# Nanobody design against a bacterial nucleotidyltransferase domain

This site poses a problem of mixed chemistry: exposed hydrophobic side chains lie among many acidic ones and a few lysines. A binder has to cover the nonpolar surface without burying charges that have no partner. The target is a bacterial polymerase beta nucleotidyltransferase domain-containing protein, possibly just one domain of it.

Target sequence: MELKYYPADKLKEEILKILNKYLDLSKYKVFFFGSRVYGNFDDRGDVDVGIEGPEIPVEIKFKIEEELENLPILYKIDFVDFNNVDEDFKKIAKKKVEYIN

Starting nanobody (VHH): EVQLVESGGGLVQPGGSLRLSCAASGFTSSIRSMGWFRQAPGQEREFVALIRWKPGSTDYSDSARGRFTISRDNAKNTVYLQMNSLKPEDTGVYFCAAGRRSYGYYPDDWDYWGQGTQVTVSS

Folding the sequences together gives this model.
Amino acid sequence: MELKYYPADKLKEEILKILNKYLDLSKYKVFFFGSRVYGNFDDRGDVDVGIEGPEIPVEIKFKIEEELENLPILYKIDFVDFNNVDEDFKKIAKKKVEYIN
Amino acid sequence: EVQLVESGGGLVQPGGSLRLSCAASGFTSSIRSMGWFRQAPGQEREFVALIRWKPGSTDYSDSARGRFTISRDNAKNTVYLQMNSLKPEDTGVYFCAAGRRSYGYYPDDWDYWGQGTQVTVSS
């Protein structure tokens, strides 16, 4: 995945830093998905981040979402727990992913 | 401003079901999520469930997961809470909330509130 206005490797590091405050990342798969992964490099829309693994307590998930929203970047990060989406969404979204961790 | 109107509360026996509705009206374009909280007598409001406008994903408290389902009608800015396998512990006033964020665990995280609808689970 490439971003026009921000180094993608730096964004990966910042996302993992936030997640690591709350989660043992060795137990999770974290990945980019959506239109930005399918090769749409001109898309300035949201950055989609998925996570799979053990159930995340809801209060912790919301703290993660708050920290991601507060990152000082132009992109909005959509954080999606793939345990909490329907199977049709999951099938479409996981056709092509880029793992972060 | 946003107005929220709940309906669907009532008295049911343990094991029963209820479906709550919450209709949002007014300036709803800034709403990113809607959710349900409940309050038993002498307790603080506690999180029950949340649905995000995009991508439409949901989250539940531990007590609600597996028994309750939050859903929405995009065309009408209305959310529903289907409550199954109700227990006496589910008794309380259920409040609809709407927020300009896509998350919120505490009441103070939410911008708009309905008046509440009573749910009583008693044999």
């Amino acid at each position: 995945m490439e971003l026009k206005y921000y180094p993608a490797d730096k964004l990966k590091e910042e996302i993992l830093k936030i997640l690591n405050k709350y989660l043992d990342l060795s137990k999770y798969k974290v990945f980019f998905f959506g239109s930005r992964v399918y090769g749409n490099f001109d898309d300035r829309g949201d950055v989609d981040v998925g996570i799979e693994g053990p159930e995340i307590p809801v209060e912790i998930k919301f703290k993660i979402e708050e920290e991601l929203e507060n990152l000082p970047i132009l992109y909005k990060i959509d954080f999606v727990d793939f345990n909490n989406v329907d199977e049709d969404f999951k099938k479409i979204a996981k056709k092509k992913v880029e793992y972060i961790n | 401003e946003v107005q929220l109107v709940e309906s669907g509360g009532g008295l049911v026996q343990p094991g029963g079901s209820l479906r709550l509705s919450c209709a949002a009206s007014g300036f709803t374009s800034s709403i990113r999520s809607m959710g349900w909280f409940r309050q038993a007598p002498g307790q603080e409001r506690e999180f029950v469930a949340l649905i995000r406008w995009k991508p439409g994903s949901t989250d539940y408290s531990d007590s609600a997961r597996g028994r309750f389902t939050i859903s929405r009608d995009n065309a009408k800015n209305t959310v529903y809470l289907q409550m199954n396998s109700l227990k006496p512990e589910d008794t309380g006033v259920y409040f609809c909330a709407a927020g300009r964020r896509s998350y919120g665990y505490y009441p103070d995280d939410w911008d708009y509130w309905g008046q509440g609808t009573q749910v009583t689970v008693s044999s």

Every structure and every verdict on binding here comes from prediction, not measurement. Numbering is sequential along each chain and follows no antibody scheme. All mutations are in the binder, and each step is made on and compared with the running best, initially the starting design.

## 1. Y106R

Y106 in CDR3 hydrogen-bonds to target E59. With arginine there, the design is predicted to bind far worse. No reliable pose emerges, although arginine could in principle pair with glutamate. The tyrosine ring may matter more than charge complementarity.

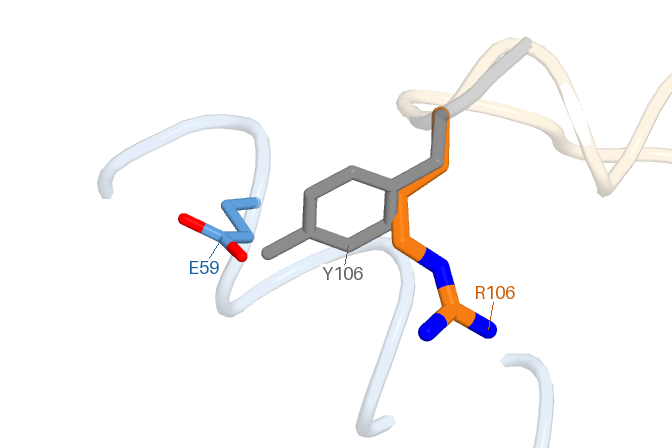
Y106R is overlaid on the earlier pose beside target E59, with the old side chain gray, the new one orange and target residues blue. Only one of the repeated predictions is pictured each time, with dashes for its possible hydrogen bonds; the discussion ignores those that don't recur across predictions.

## 2. G104R and Y105L

In CDR3, G104 grazes target F62, while Y105 rests against target V58, E59 and F62. The predicted effect is strongly negative. The binding geometry becomes uncertain, and either crowding at 104 or loss of the ring at 105 could be responsible.

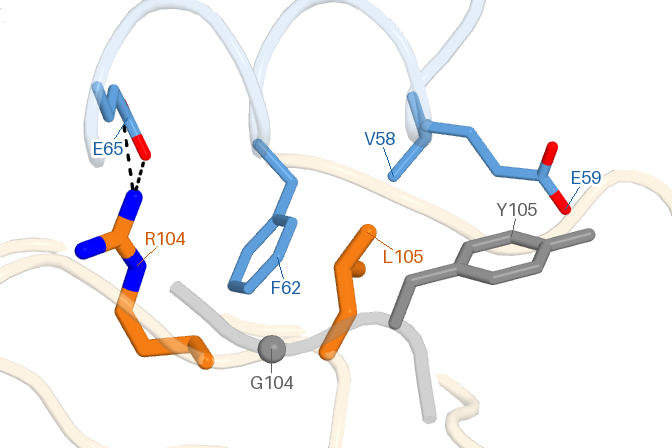
Y105L and G104R are shown with target V58, E59, F62 and E65.

## 3. L50F and Y103N

L50 in CDR2 brushes target F62. Y103 in CDR3 lies across target F62, E65, E66 and E69, hydrogen-bonding to E69. The pair is computed to be unfavorable, with no dependable pose. Asparagine probably covers less of the target helix, but its effect cannot be separated from that of L50F.

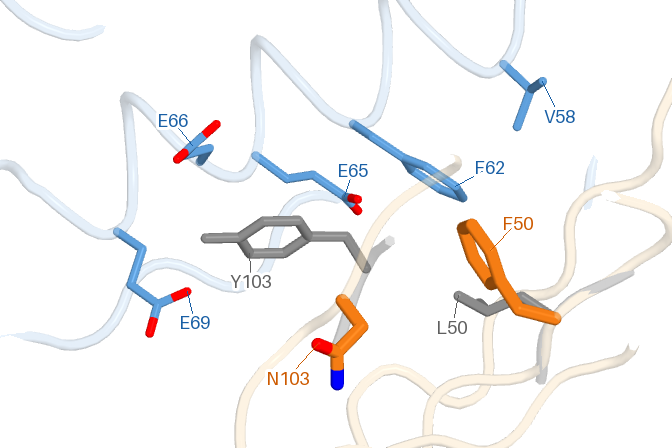
Y103N and L50F are overlaid on the earlier pose with target V58, F62, E65, E66 and E69.

## 4. R32E

R32 in CDR1 sits against target K76, bringing two positive charges together. Predicted affinity falls sharply on reversing the charge, and the binder cannot be placed reliably. The acidic character of the wider site may outweigh one neighboring lysine.

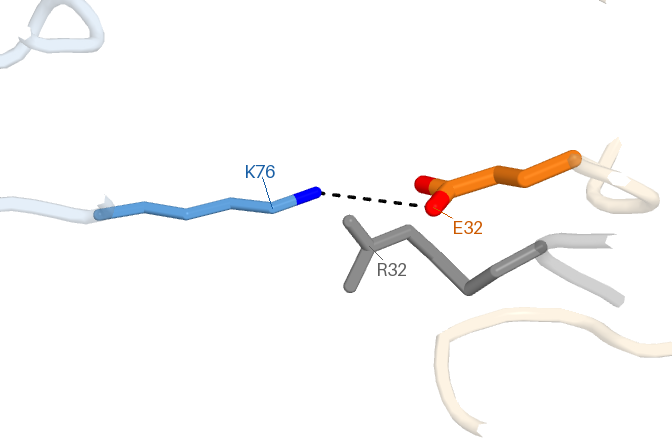
R32E is shown with target K76.

## 5. Y103R

Arginine replaces the CDR3 tyrosine that covers target F62 and three glutamates. The mutation is predicted to be very harmful. Its contacts are unresolved, but positive charge appears to be a poor substitute for aromatic packing here.

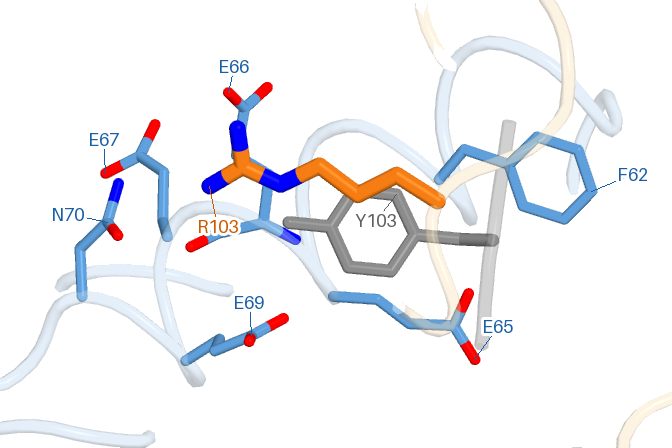
Y103R is overlaid on the earlier pose with target F62, E65, E66, E67, E69 and N70.

## 6. L50Y and G104Q

Both mutations enlarge residues that only skim target F62, one in CDR2 and one in CDR3. The design is predicted to bind much worse. No clear pose results, perhaps because space around F62 is tight or because the loop needs glycine's flexibility.

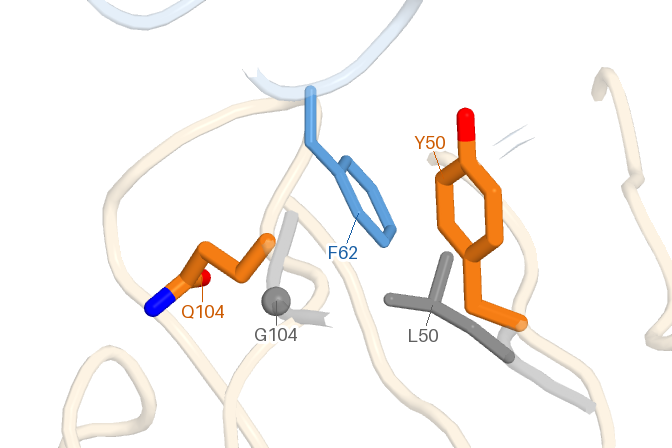
L50Y and G104Q are shown with target F62.

## 7. R32W and S57I

R32 contacts target K76, and S57 in CDR2 lightly touches target N84 and V85. Making both hydrophobic is computed to be highly unfavorable, and the complex is poorly defined. Losing the arginine may be enough, though S57I could contribute.

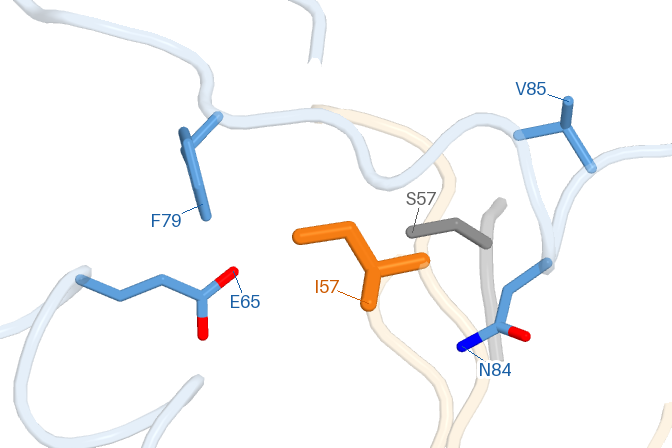
S57I is overlaid on the earlier pose with target E65, F79, N84 and V85.

## 8. R32Q and D59F

R32 again changes beside target K76. D59 in CDR2 contacts target V58, K61 and F62, forming a salt bridge to K61 and a hydrogen bond to target N84. Predicted affinity falls steeply, leaving no trustworthy pose. Phenylalanine can make neither polar link, which plausibly compounds the loss of arginine.

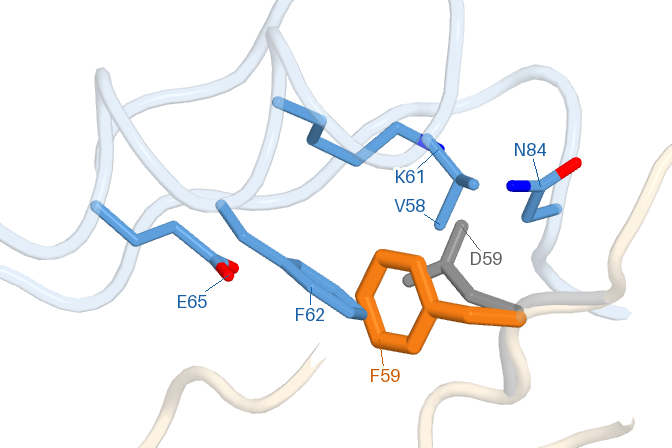
D59F is overlaid on the earlier pose with target V58, K61, F62, E65 and N84.

## 9. Y103G and Y105P

Together these CDR3 tyrosines cover the target helix from V58 to E69. Replacing them has a large negative predicted effect. The new contacts are unknown, but two rings are gone, and glycine and proline may also reshape the loop.

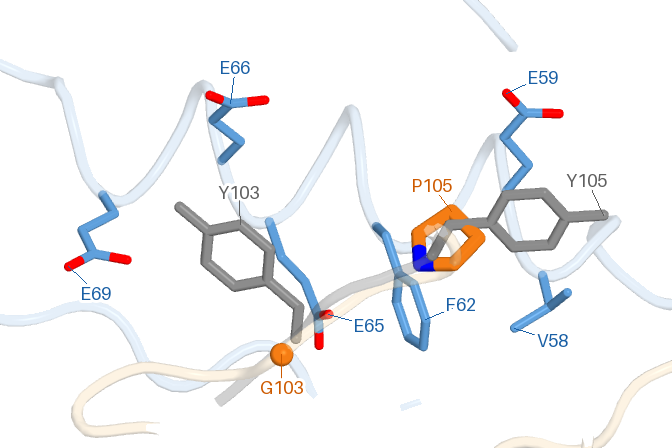
Y103G and Y105P are overlaid on the earlier pose with target V58, E59, F62, E65, E66 and E69.

## 10. Y106L

Leucine replaces the tyrosine that hydrogen-bonds to target E59. This variant is predicted to bind far worse and has no settled pose. Since both a charged and an aliphatic replacement fare poorly, the ring may help support CDR3.

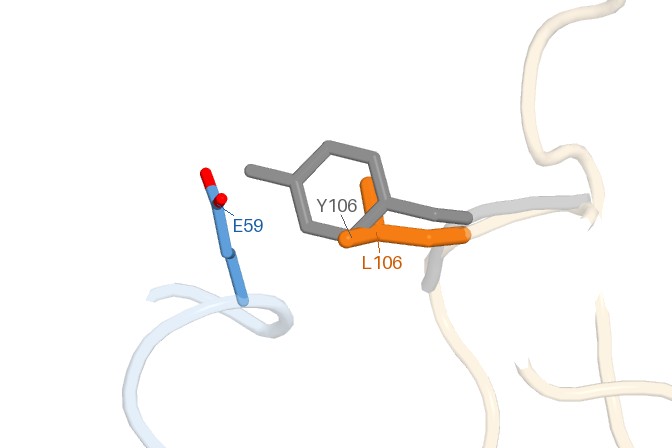
Y106L is overlaid on the earlier pose with target E59.

## 11. Y103S and Y105V

The two tyrosines against target F62 become a small polar residue and a branched nonpolar one. The combination is predicted to be very harmful. Its placement is uncertain, but the result suggests that losing the rings is costly even without introducing glycine or proline.

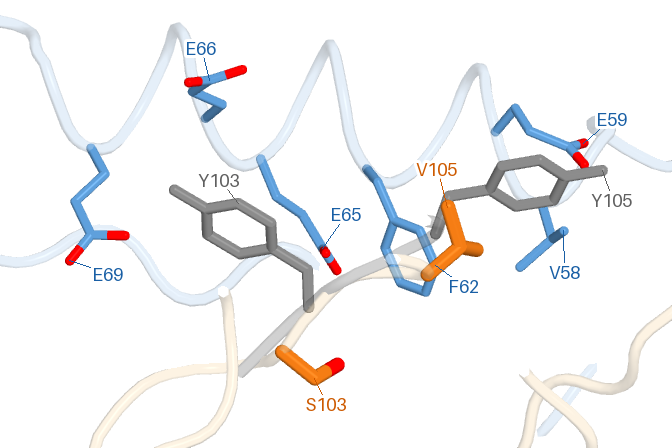
Y103S and Y105V are shown with target V58, E59, F62, E65, E66 and E69.

## 12. R52K and G104S

R52 in CDR2 forms a salt bridge with target E65, and G104 just reaches target F62. These modest substitutions are computed to be strongly unfavorable, with no credible pose. Lysine may not reproduce arginine's reach and hydrogen bonding, or serine may disturb CDR3.

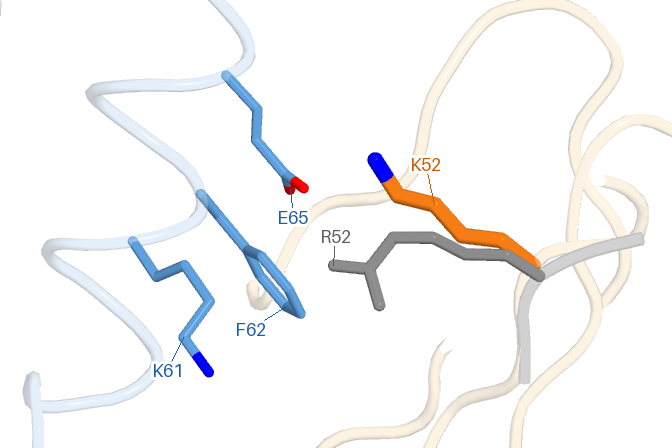
R52K is overlaid on the earlier pose with target K61, F62 and E65.

## 13. R32D

Aspartate takes the place of the arginine next to target K76. Predicted affinity falls a long way, and the interface is unresolved. Both acids now give the same result, consistent with repulsion from the target's carboxylates or with a need for arginine itself.

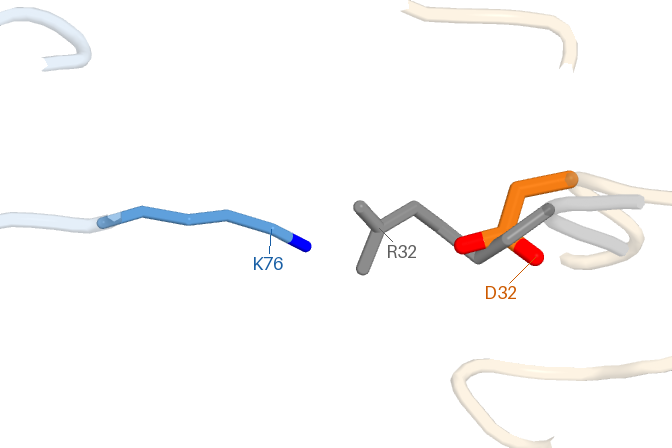
R32D is overlaid on the earlier pose with target K76.

## 14. Y103S

This step changes only the tyrosine spanning target F62, E65, E66 and E69. The predicted effect is strongly negative, with no reliable geometry to inspect. Serine keeps a hydroxyl, so the ring's surface and reach are probably what it lacks.

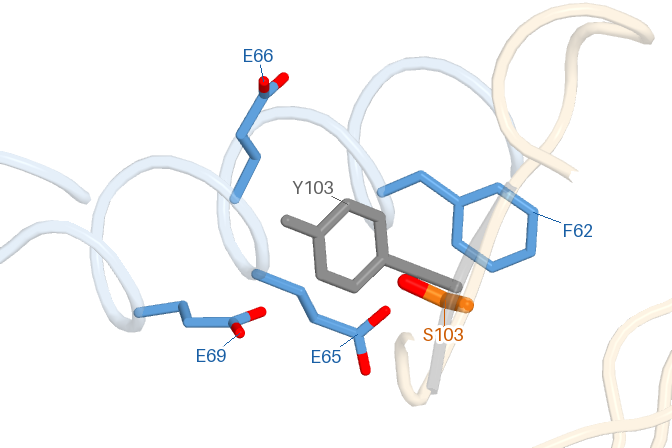
Y103S is overlaid on the earlier pose with target F62, E65, E66 and E69.

## 15. Y105F

The running best is still the starting design, where Y105 contacts target V58, E59 and F62. Removing its hydroxyl is predicted to be helpful, and Y105F is carried forward.

F105 keeps the same three partners. Elsewhere, binder R32 gains a salt bridge to target D46, framework F47 loses contact with target V58, and binder Y106 loses its hydrogen bond to target E59, which therefore seems dispensable. Phenylalanine may preserve the packing while avoiding the cost of partly burying a hydroxyl.

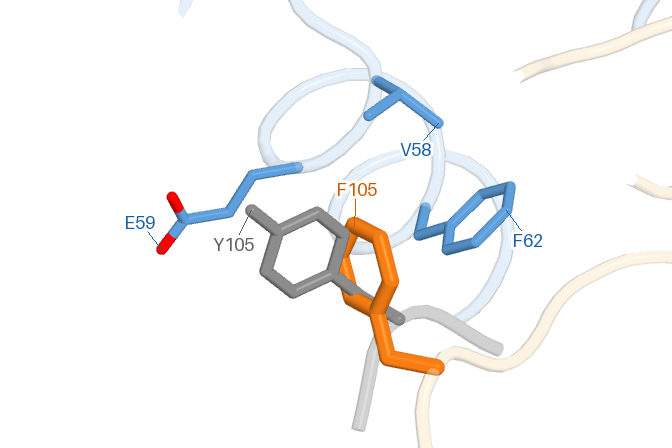
Y105F is shown with target V58, E59 and F62.

## 16. K54Y and P107R

K54 in CDR2 makes only glancing contact with target D48 and D78, and P107 in CDR3 has no consistent partner. Predicted affinity rises, and both mutations join the running best.

Y54 lies against both strand aspartates and hydrogen-bonds to D48, while R107 still lacks a steady target contact. The contacts point toward Y54, but R107 could act through loop shape or overall charge, so neither can take sole credit.

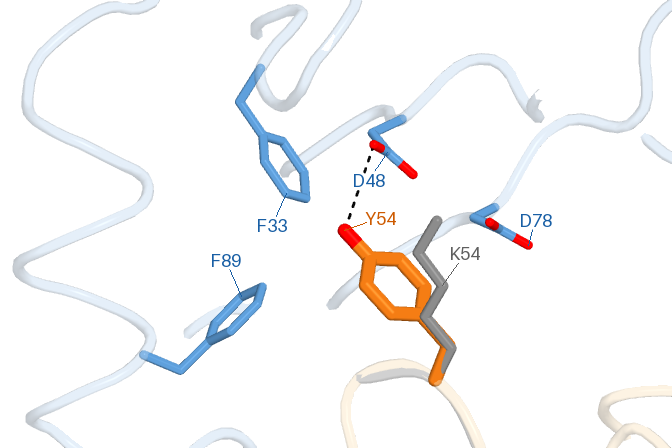
K54Y is shown with target F33, D48, D78 and F89.

## 17. P55Y and T58F

In the running best, CDR2 residue P55 touches target V80 and F89, while T58 makes backbone hydrogen bonds with target N84. The pair is computed to be favorable, and both mutations are kept.

Y55 retains V80 and F89, adds target F33, D48 and D78, and hydrogen-bonds to D48, while binder Y54 stops packing against that aspartate. F58 preserves the backbone bonds and adds packing against target N84 and V85. Broader coverage probably explains the gain, though each mutation's share is unknown.

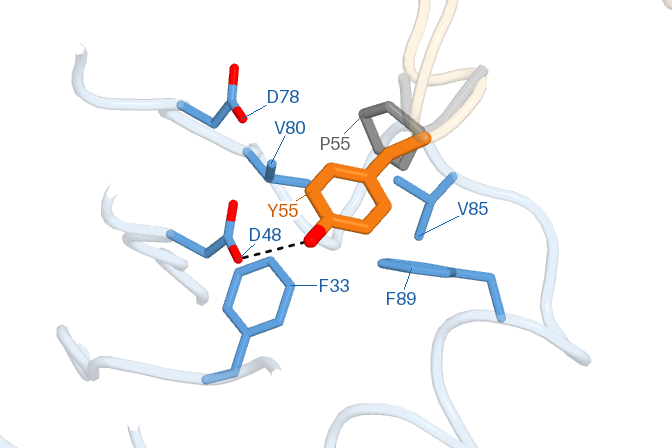
P55Y is shown with target F33, D48, D78, V80, V85 and F89.

## The resulting design

The overall best carries K54Y, P55Y, T58F, Y105F and P107R. It is predicted to bind far better than the start, with a confidently modelled interface.

Final sequence: EVQLVESGGGLVQPGGSLRLSCAASGFTSSIRSMGWFRQAPGQEREFVALIRWYYGSFDYSDSARGRFTISRDNAKNTVYLQMNSLKPEDTGVYFCAAGRRSYGFYRDDWDYWGQGTQVTVSS

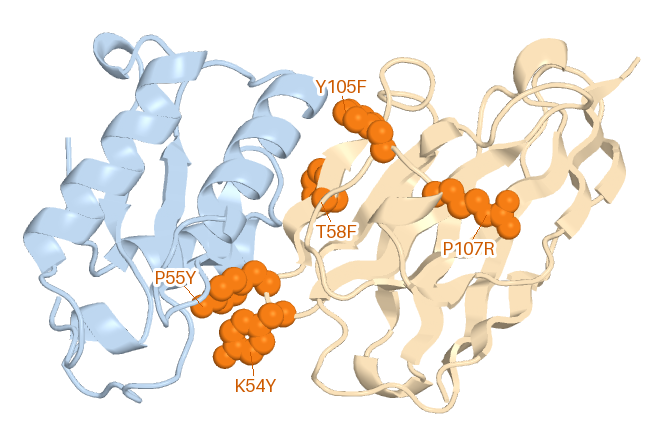
The final complex has the target in pale blue and the binder in pale orange, with side chains that differ from the start as orange spheres.

## What this target wants

The predictions favor aromatic side chains on two patches. On the helix around target F62, they favor tyrosine at binder 103 and phenylalanine at 105, supported by binder F47 and L50. On the neighboring strands and loops, they favor an aromatic CDR2: binder Y55 combines nonpolar packing with a hydrogen bond to target D48, and binder F58 covers target N84 and V85. The CDR2 evidence comes from paired mutations, and binder Y54 and R107 are not among the final interface's main contacts.

Matched charges surround these patches in the model. Binder R32 pairs with target D46 and D78, binder R52 with target E65, and binder D59 with target K61. Binder R65 and R101 reach target E55 and E69, respectively.

The predictions disfavor acids at binder 32 and the nonaromatic replacements tried at 103 and 106, even arginine beside a glutamate. With less certainty, because the mutations come in pairs, they also argue against enlarging binder L50 or G104, replacing R52 or D59, or removing the ring at 105.